Our starting design is a 90-residue minibinder that lays one of its strands alongside a strand of the target, a DUF600 family protein from Pseudomonadota.

Target: MFTDDQIIYQQIGKLLWSITPFDALEVIYIGMFYDDMKQAGAHWINKDNGEESFYSGFDNPIEQIEDNINTLLEQLQKCTIFKNEPWTHCHISLSDSGKLNMRFAYIPEDDSWPNLFMKGISDLTEDEAENVYSVPREIWEERVRLKNQTF

Starting binder: DDDDDDDEARIIIRDDDGDEIEIEVESKDGELFVWVTKDGELIIIVGNEVYIIQLDLDDDDTADIRFRNSDPTRYVRVKYGDFEIEIDKN

Structure prediction before any mutation:
């Protein structure tokens, strides 16, 4: 008997395969999922390791596939195996040989920042926060303090 | 001279009546990032410049943000309540 998560992985893999260009090394799906906001999309890697978009100008020919993947990922968040190991960010890759790889991170919404993926404000060093990501010092200090108090 | 078109970001906001506002921001070499806060603020960062747009939303509205490569500086679409927002950096 397949577990609920294994069925979901198979369905996501089929959807990603259905959009995989013939000459792709890899298709990648990136997502961030919160109760009030989700942000997600697919791109692919060509034979020269260049990043490619599925967009045609403003047209999104894969929008329905993305809708279906997002629904599956929201279902995955609620699977029993993630009850004690929740996540909000995911990185999914499907290789040209059909190998599916998934990575997850838990980033609380209050620890998120526009240019951060798979890490939160409280994961940054002081130098990174100030000089790379432009996080105000008082916000960075507060998030680091709150993280340390919880654990 | 077409250099302006390559370096501009355009923000198009539509409501459900079809009314449309277009905002054109200065071309920058910086990346494009989009975020939505719990309070319904649409935050747009282009290089060093930050644009914050407060949307009139119901308490149960949710945001659905779509970006179209590993570099989100090209195209973002946001569906948020009755608003449809498109941002194009190329």
């Amino acid at each position: 008997m397949f577990t609920d998560d294994q069925i979901i992985y198979q369905q996501i893999g089929k959807l990603l395969w259905s959009i995989t260009p013939f000459d792709a090394l890899e298709v990648i799906y990136i997502g961030m999922f919160y109760d009030d906001m989700k942000q997600a999309g697919a791109h692919w890697i060509n034979k020269d390791n260049g990043e490619e978009s599925f967009y045609s100008g403003f047209d999104n020919p894969i929008e329905q596939i993305e809708d279906n993947i997002n629904t599956l990922l929201e279902q995955l968040q609620k699977c029993t195996i993630f009850k004690n190991e929740p996540w909000t960010h995911c990185h999914i890759s499907l290789s040209d040989s059909g190998k599916l790889n998934m990575r997850f991170a838990y980033i609380p919404e209050d620890d998120s920042w526009p240019n951060l993926f798979m890490k939160g404000i409280s994961d940054l060093t002081e130098d990174e926060a100030e000089n790379v990501y432009s996080v105000p010092r008082e916000i960075w200090e507060e998030r680091v303090r709150l993280k340390n108090q919880t654990f | 001279d077409d250099d302006d078109d390559d370096d501009e970001a355009r923000i198009i906001i539509r409501d459900d009546d079809g009314d449309e506002i277009e905002i054109e921001v200065e071309s920058k070499d910086g990346e494009l990032f989009v975020w939505v806060t719990k309070d319904g603020e649409l935050i747009i960062i282009v290089g060093n410049e930050v644009y914050i747009i407060q949307l009139d939303l119901d308490d149960d509205d949710t945001a659905d943000i779509r970006f179209r490569n590993s570099d989100p500086t090209r195209y973002v679409r946001v569906k948020y309540g009755d608003f449809e927002i498109e941002i194009d950096k190329n």

Binder A63 and I65 form backbone hydrogen bonds along target D36, K38 and A40. Around this seam, binder F33 and W35 rest on target P114, and binder Y75, E86 and D88 gather around target F58. Binder R66 makes salt bridges with target E66 and D67, as binder R77 and K79 do with target E63.

All the structures and binding effects we will see are computed, not measured, and may be mistaken.

## Candidate 1: N69F

In silico, the N69F variant's affinity declines relative to the starting design. Binder N69, in a loop, only grazes target H43 and S53, whereas phenylalanine leans on target I30 and H43. The added contact doesn't explain the decline, though the spot may suit a polar amide better than a bulky ring. We keep N69.

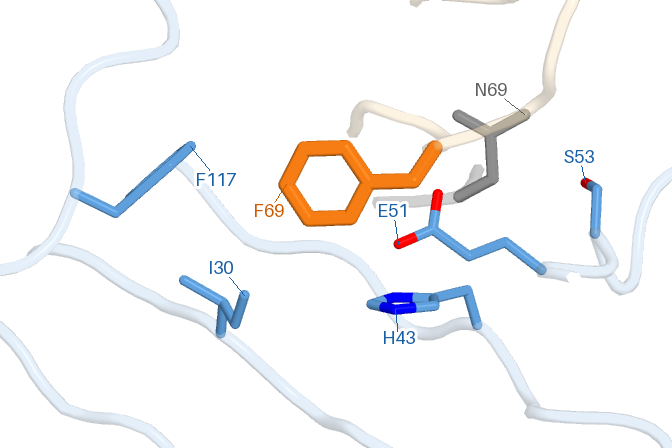
N69F near target I30, H43 and S53, with the old side chain gray, the new one orange and target residues blue. Dashes in these pictures mark polar contacts in a single prediction; the discussion ignores those that don't recur across predictions.

## Candidate 2: I65V

Carrying I65V, the binder is predicted to bind less well. Valine preserves this strand position's backbone bonds to target K38 and A40 and still touches target M37 and Q39. Being one carbon smaller, it may fill the space less snugly. Isoleucine stays.

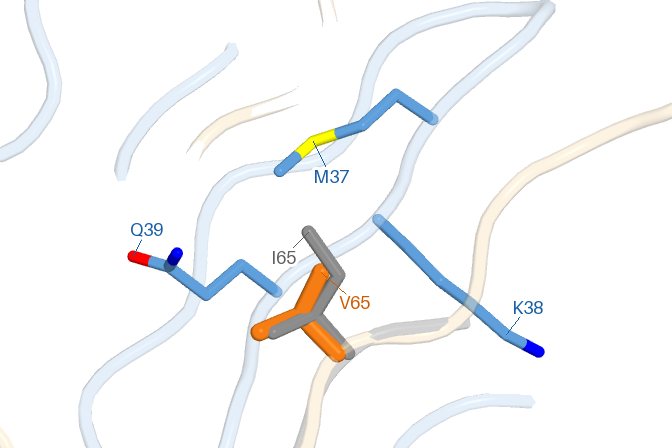
I65V beside target M37, K38 and Q39.

## Candidate 3: F33L/F67S/R68D

Once F33L/F67S/R68D is in the sequence, predicted affinity is higher. On its strand, binder L33 meets target W113 and P114, where phenylalanine met P114 and N115. In the loop, binder F67 lay against target Q39 and A40, and serine now hydrogen-bonds to Q39. Binder R68 lay against target Y55 and N60, and aspartate now hydrogen-bonds to target S53.

The pose shifts too: binder T62 and N69 gain bonds to the backbone of target D35 and G41, respectively, while binder V34 loses its bond to target Q39. Short polar side chains may seat the loop better, but we cannot credit any one mutation. This becomes our working design.

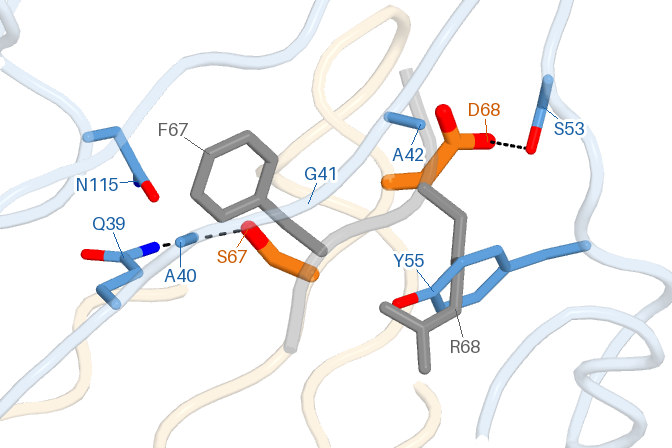
F67S/R68D among target Q39, A40, S53 and Y55.

## Candidate 4: D64N/I65M/Y75L

The binder is changed by D64N/I65M/Y75L, and what follows is a severe impairment of predicted binding. In the working design, binder D64 touches target K38, binder I65 touches target M37 and Q39, and binder Y75 covers target Y55, G57 and F58. The variant cannot be placed reliably on the target, so we have no new contacts to read. A charge, a branched side chain and a ring go at once, and we cannot divide the blame. None is carried forward.

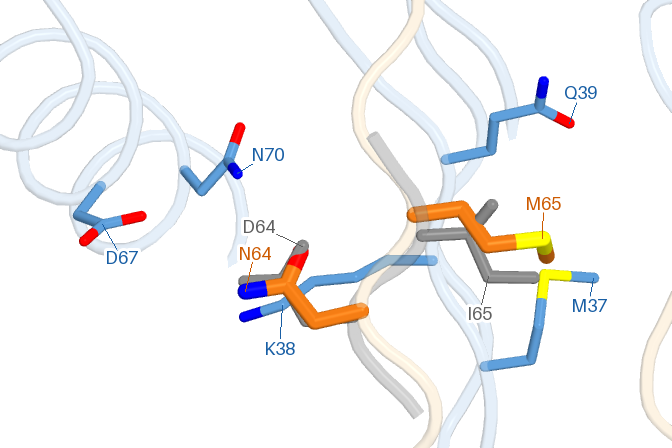
D64N/I65M near target M37, K38, Q39 and D67.

## Candidate 5: A63P/I65V/D88S

What A63P/I65V/D88S does to modelled binding is weaken it sharply. Proline has no backbone NH to donate, and binder position 63 loses its bond to target D36 while keeping the one to K38. Binder V65 gains a backbone bond to target A40 but lets go of M37, and binder S88 touches target F58 as aspartate did. A frayed strand pairing is a plausible cause, although I65V was already unfavorable alone. We discard the set.

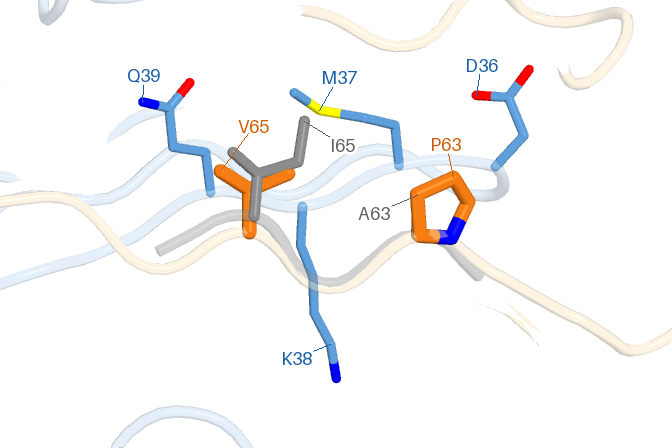
A63P/I65V along target D36, M37, K38 and Q39.

## Candidate 6: D64N

In silico, the D64N variant's affinity falls far below the working design's. Binder D64 sits on the pairing strand against target K38, close to the like charge of target D67. Asparagine removes that apparent repulsion and still touches K38, so the contacts offer no clear explanation. Perhaps attraction to the positive lysine matters more. This mutation alone could account for much of candidate 4's loss, and we keep aspartate.

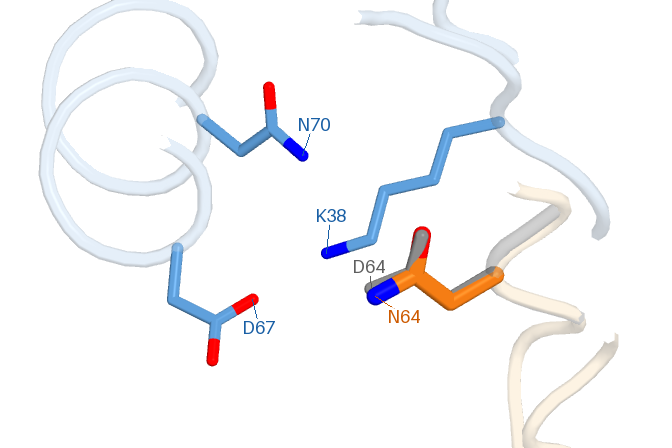
D64N with target K38, D67 and N70.

## Candidate 7: D64L

Carrying D64L, the binder is heavily impaired in predicted binding. Leucine also touches target K38. Elsewhere, binder W35 gains contact with target S112 and W113, while binder K79 loses its salt bridge to target E63. Both a polar and a hydrophobic neutral replacement fare badly, which suggests that the negative charge itself is useful. Aspartate remains.

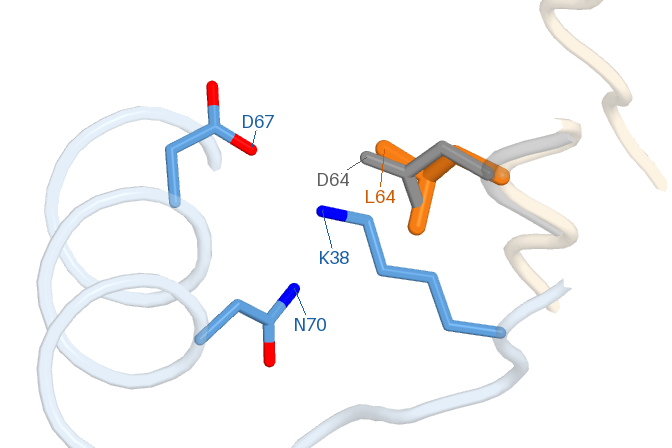
D64L with target K38, D67 and N70.

## Candidate 8: A63L

Once A63L is in the sequence, expected affinity is lower. Leucine retains alanine's backbone bonds to target D36 and K38 and its contact with target M37. Its neighbors adjust, however: binder T62 loses its bond to target D35, and binder I65 leaves M37 while gaining a backbone bond to target A40. The larger side chain may crowd the seam, so alanine stays.

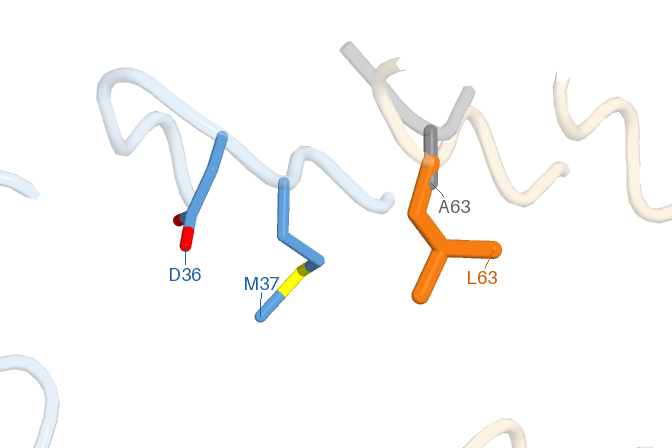
A63L beside target D36 and M37.

## Candidate 9: P72S

The binder is changed by P72S, with essentially no net effect on computed binding. Binder P72, in a loop, rests on target N115, while serine finds no lasting partner. Binder L33 picks up N115 and binder W35 gains contacts, but binder S67 and N69 lose their hydrogen bonds to the target. These shifts may roughly cancel, and the working design stands.

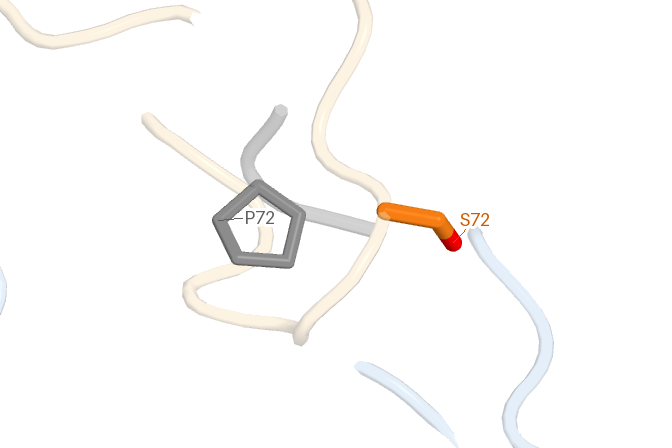
P72S, with the old binder laid onto the new pose and no target residue near enough to draw.

## Candidate 10: P72G

What P72G does to predicted binding is leave it about as is. Glycine also gives up target N115. Binder I12 gains contact with target F58, while binder T62 releases target D35 and M37. Neither proline's stiffness nor its contact appears essential, but with nothing gained, we retain it.

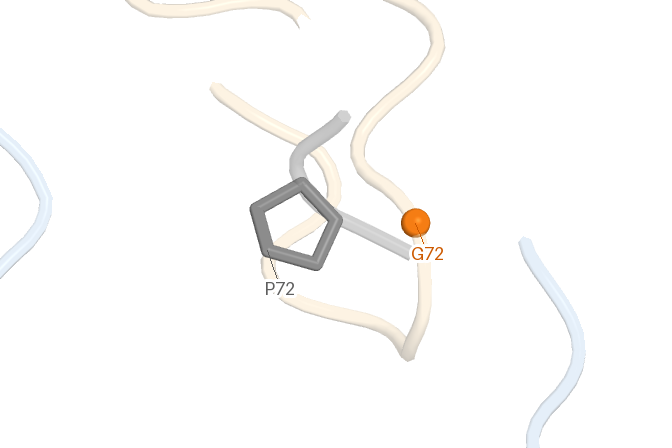
P72G, with the old binder superimposed on the new pose and no target residue within drawing range.

## Candidate 11: E31D

In silico, the E31D variant's affinity is on par with the working design's. Binder E31 reaches from a loop to hydrogen-bond with target S134, while the shorter aspartate merely brushes target V132 and S134. That bond seems to be worth little, perhaps because water can replace it. Glutamate stays.

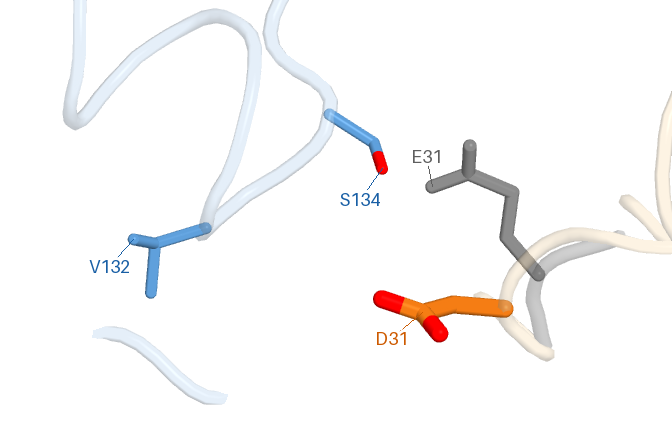
E31D near target V132 and S134.

## Candidate 12: N69Q

Carrying N69Q, the binder is about unchanged in modelled binding. Binder N69 bonds to the backbone of target G41 and touches H43. Glutamine gives up that bond but lies along target G41, A42 and H43, and binder R77 loses a bond to the backbone of target F58. A longer, flexible amide seems acceptable here, though we continue with asparagine.

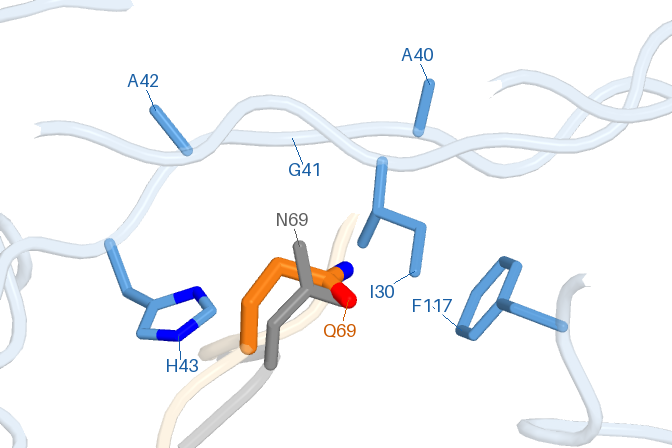
N69Q beside target G41, A42 and H43.

## Candidate 13: I65V/N69Y/E86K

Once I65V/N69Y/E86K is in the sequence, predicted affinity is much lower. Binder V65 again loses target M37 while bonding to A40. Binder Y69 trades the bond to target G41 for one to the A40 backbone, and spreads over target A40, G41, H43 and F117. Binder K86 reverses a charge but still touches target F58. Valine at 65 and a ring at 69 have each hurt before, so both are suspects, and the lysine's share is unknown. We keep none of them.

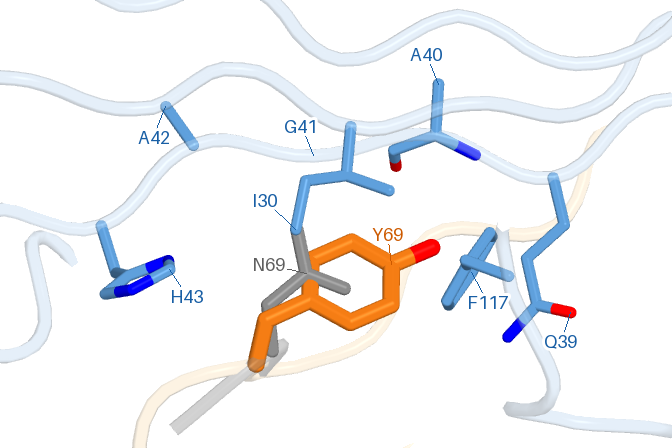
N69Y among target A40, G41, H43 and F117.

## Candidate 14: D88L

The binder is changed by D88L, and what follows is enhanced binding in the prediction. Both side chains reach from a binder strand to target F58, but leucine offers that ring a hydrocarbon surface in place of a charge that prefers water. This better match is the likely reason. Binder R74 also settles against F58, while binder R77 loses its bond to that residue's backbone and binder N69 slips off target H43. D88L joins the working design.

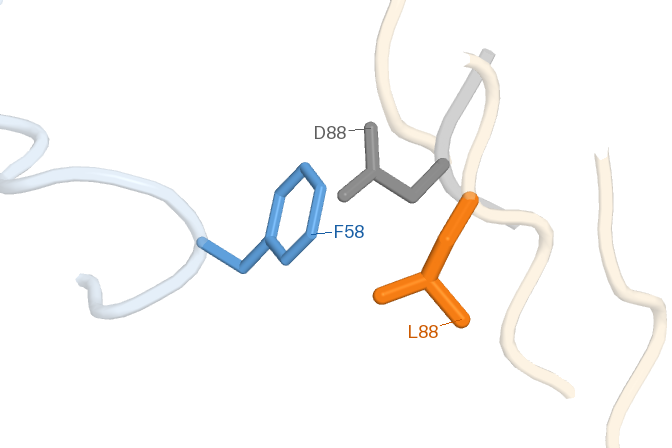
D88L against target F58.

## Candidate 15: K79H

What K79H does to expected binding is leave it much the same. Binder K79, on a strand, forms a salt bridge with target E63, whereas histidine makes no persistent contact. The bridge appears dispensable, possibly because binder R77 also pairs with E63. We stay with lysine.

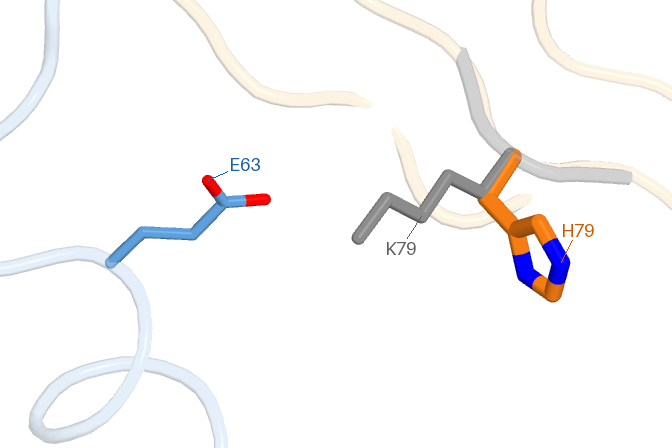
K79H near target E63.

## Candidate 16: S70T

In silico, the S70T variant's affinity improves over the working design's. Binder S70 hardly reaches target S53, but threonine nestles against target H43, E51, E52 and S53. Next door, binder N69 regains contact with H43 and hydrogen-bonds to it. The extra methyl group probably fills a small gap and steadies the loop while keeping it polar. We carry S70T forward.

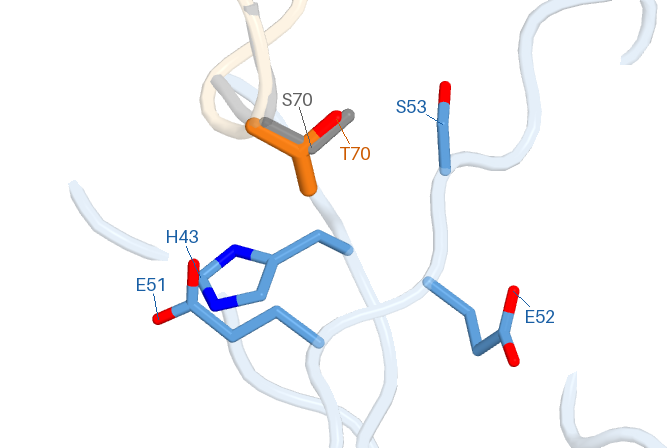
S70T against target H43, E51, E52 and S53.

## Candidate 17: N69F

Carrying N69F, the current working design is greatly impaired in predicted binding. Binder N69 now hydrogen-bonds to both target G41 and H43. Phenylalanine can make neither bond with its side chain and lies instead on target I30, Q39, A40, G41 and F117, while binder T70 loses H43. The penalty is larger than in candidate 1, perhaps because there is now a well-fitted polar loop to disrupt. Asparagine stays.

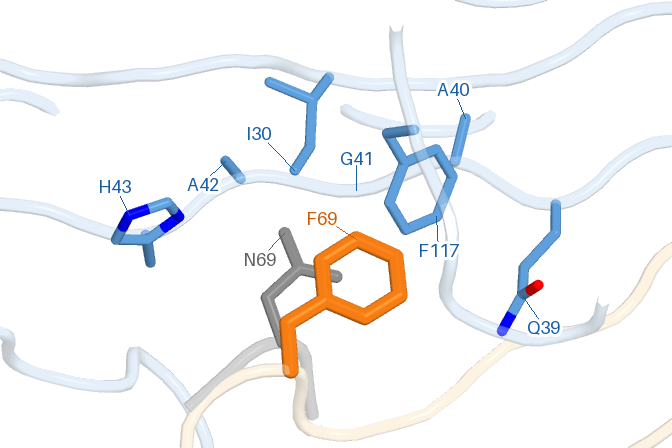
N69F among target I30, Q39, A40, G41 and F117.

## What this target wants

The best design overall is candidate 16, carrying F33L/F67S/R68D/S70T/D88L. Its modelled interface is confident, and it is predicted to bind far better than the starting design.

Final binder: DDDDDDDEARIIIRDDDGDEIEIEVESKDGELLVWVTKDGELIIIVGNEVYIIQLDLDDDDTADIRSDNTDPTRYVRVKYGDFEIEILKN

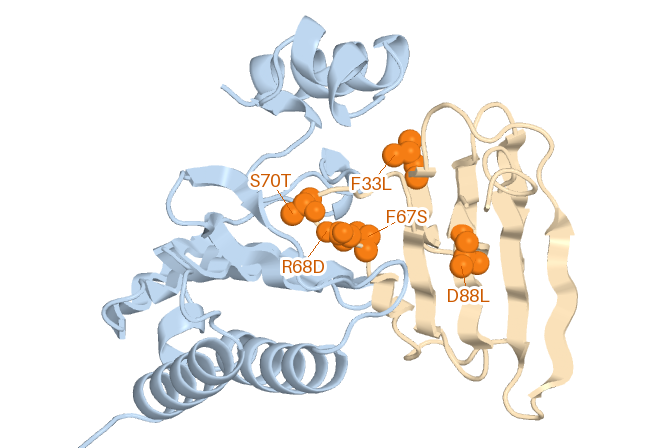
The final complex, with the target pale blue, the binder pale orange and side chains that differ from the start as orange spheres.

The predictions favor an intact strand pairing along target D36 to K38, with a small alanine at binder position 63, a negative aspartate at 64 and isoleucine at 65. In the following loop they favor compact polar side chains: an amide at binder 69 facing target G41 and H43, and threonine at 70. Binder S67 and D68 hydrogen-bond to target Q39 and S53, though their benefit is seen only together with L33.

Target F58 appears to prefer a hydrophobic partner such as leucine at binder 88. Binder L33 and W35 on target P114, Y75 on target Y55 and F58, and the salt bridges of binder R66 and R77 complete the interface, without being tested singly. Binder positions 31, 72 and 79 tolerate the replacements tried.

The predictions argue against neutralizing binder D64, shortening I65, putting bulk or probably proline at 63, and placing an aromatic ring at 69, even when that ring touches more of the target.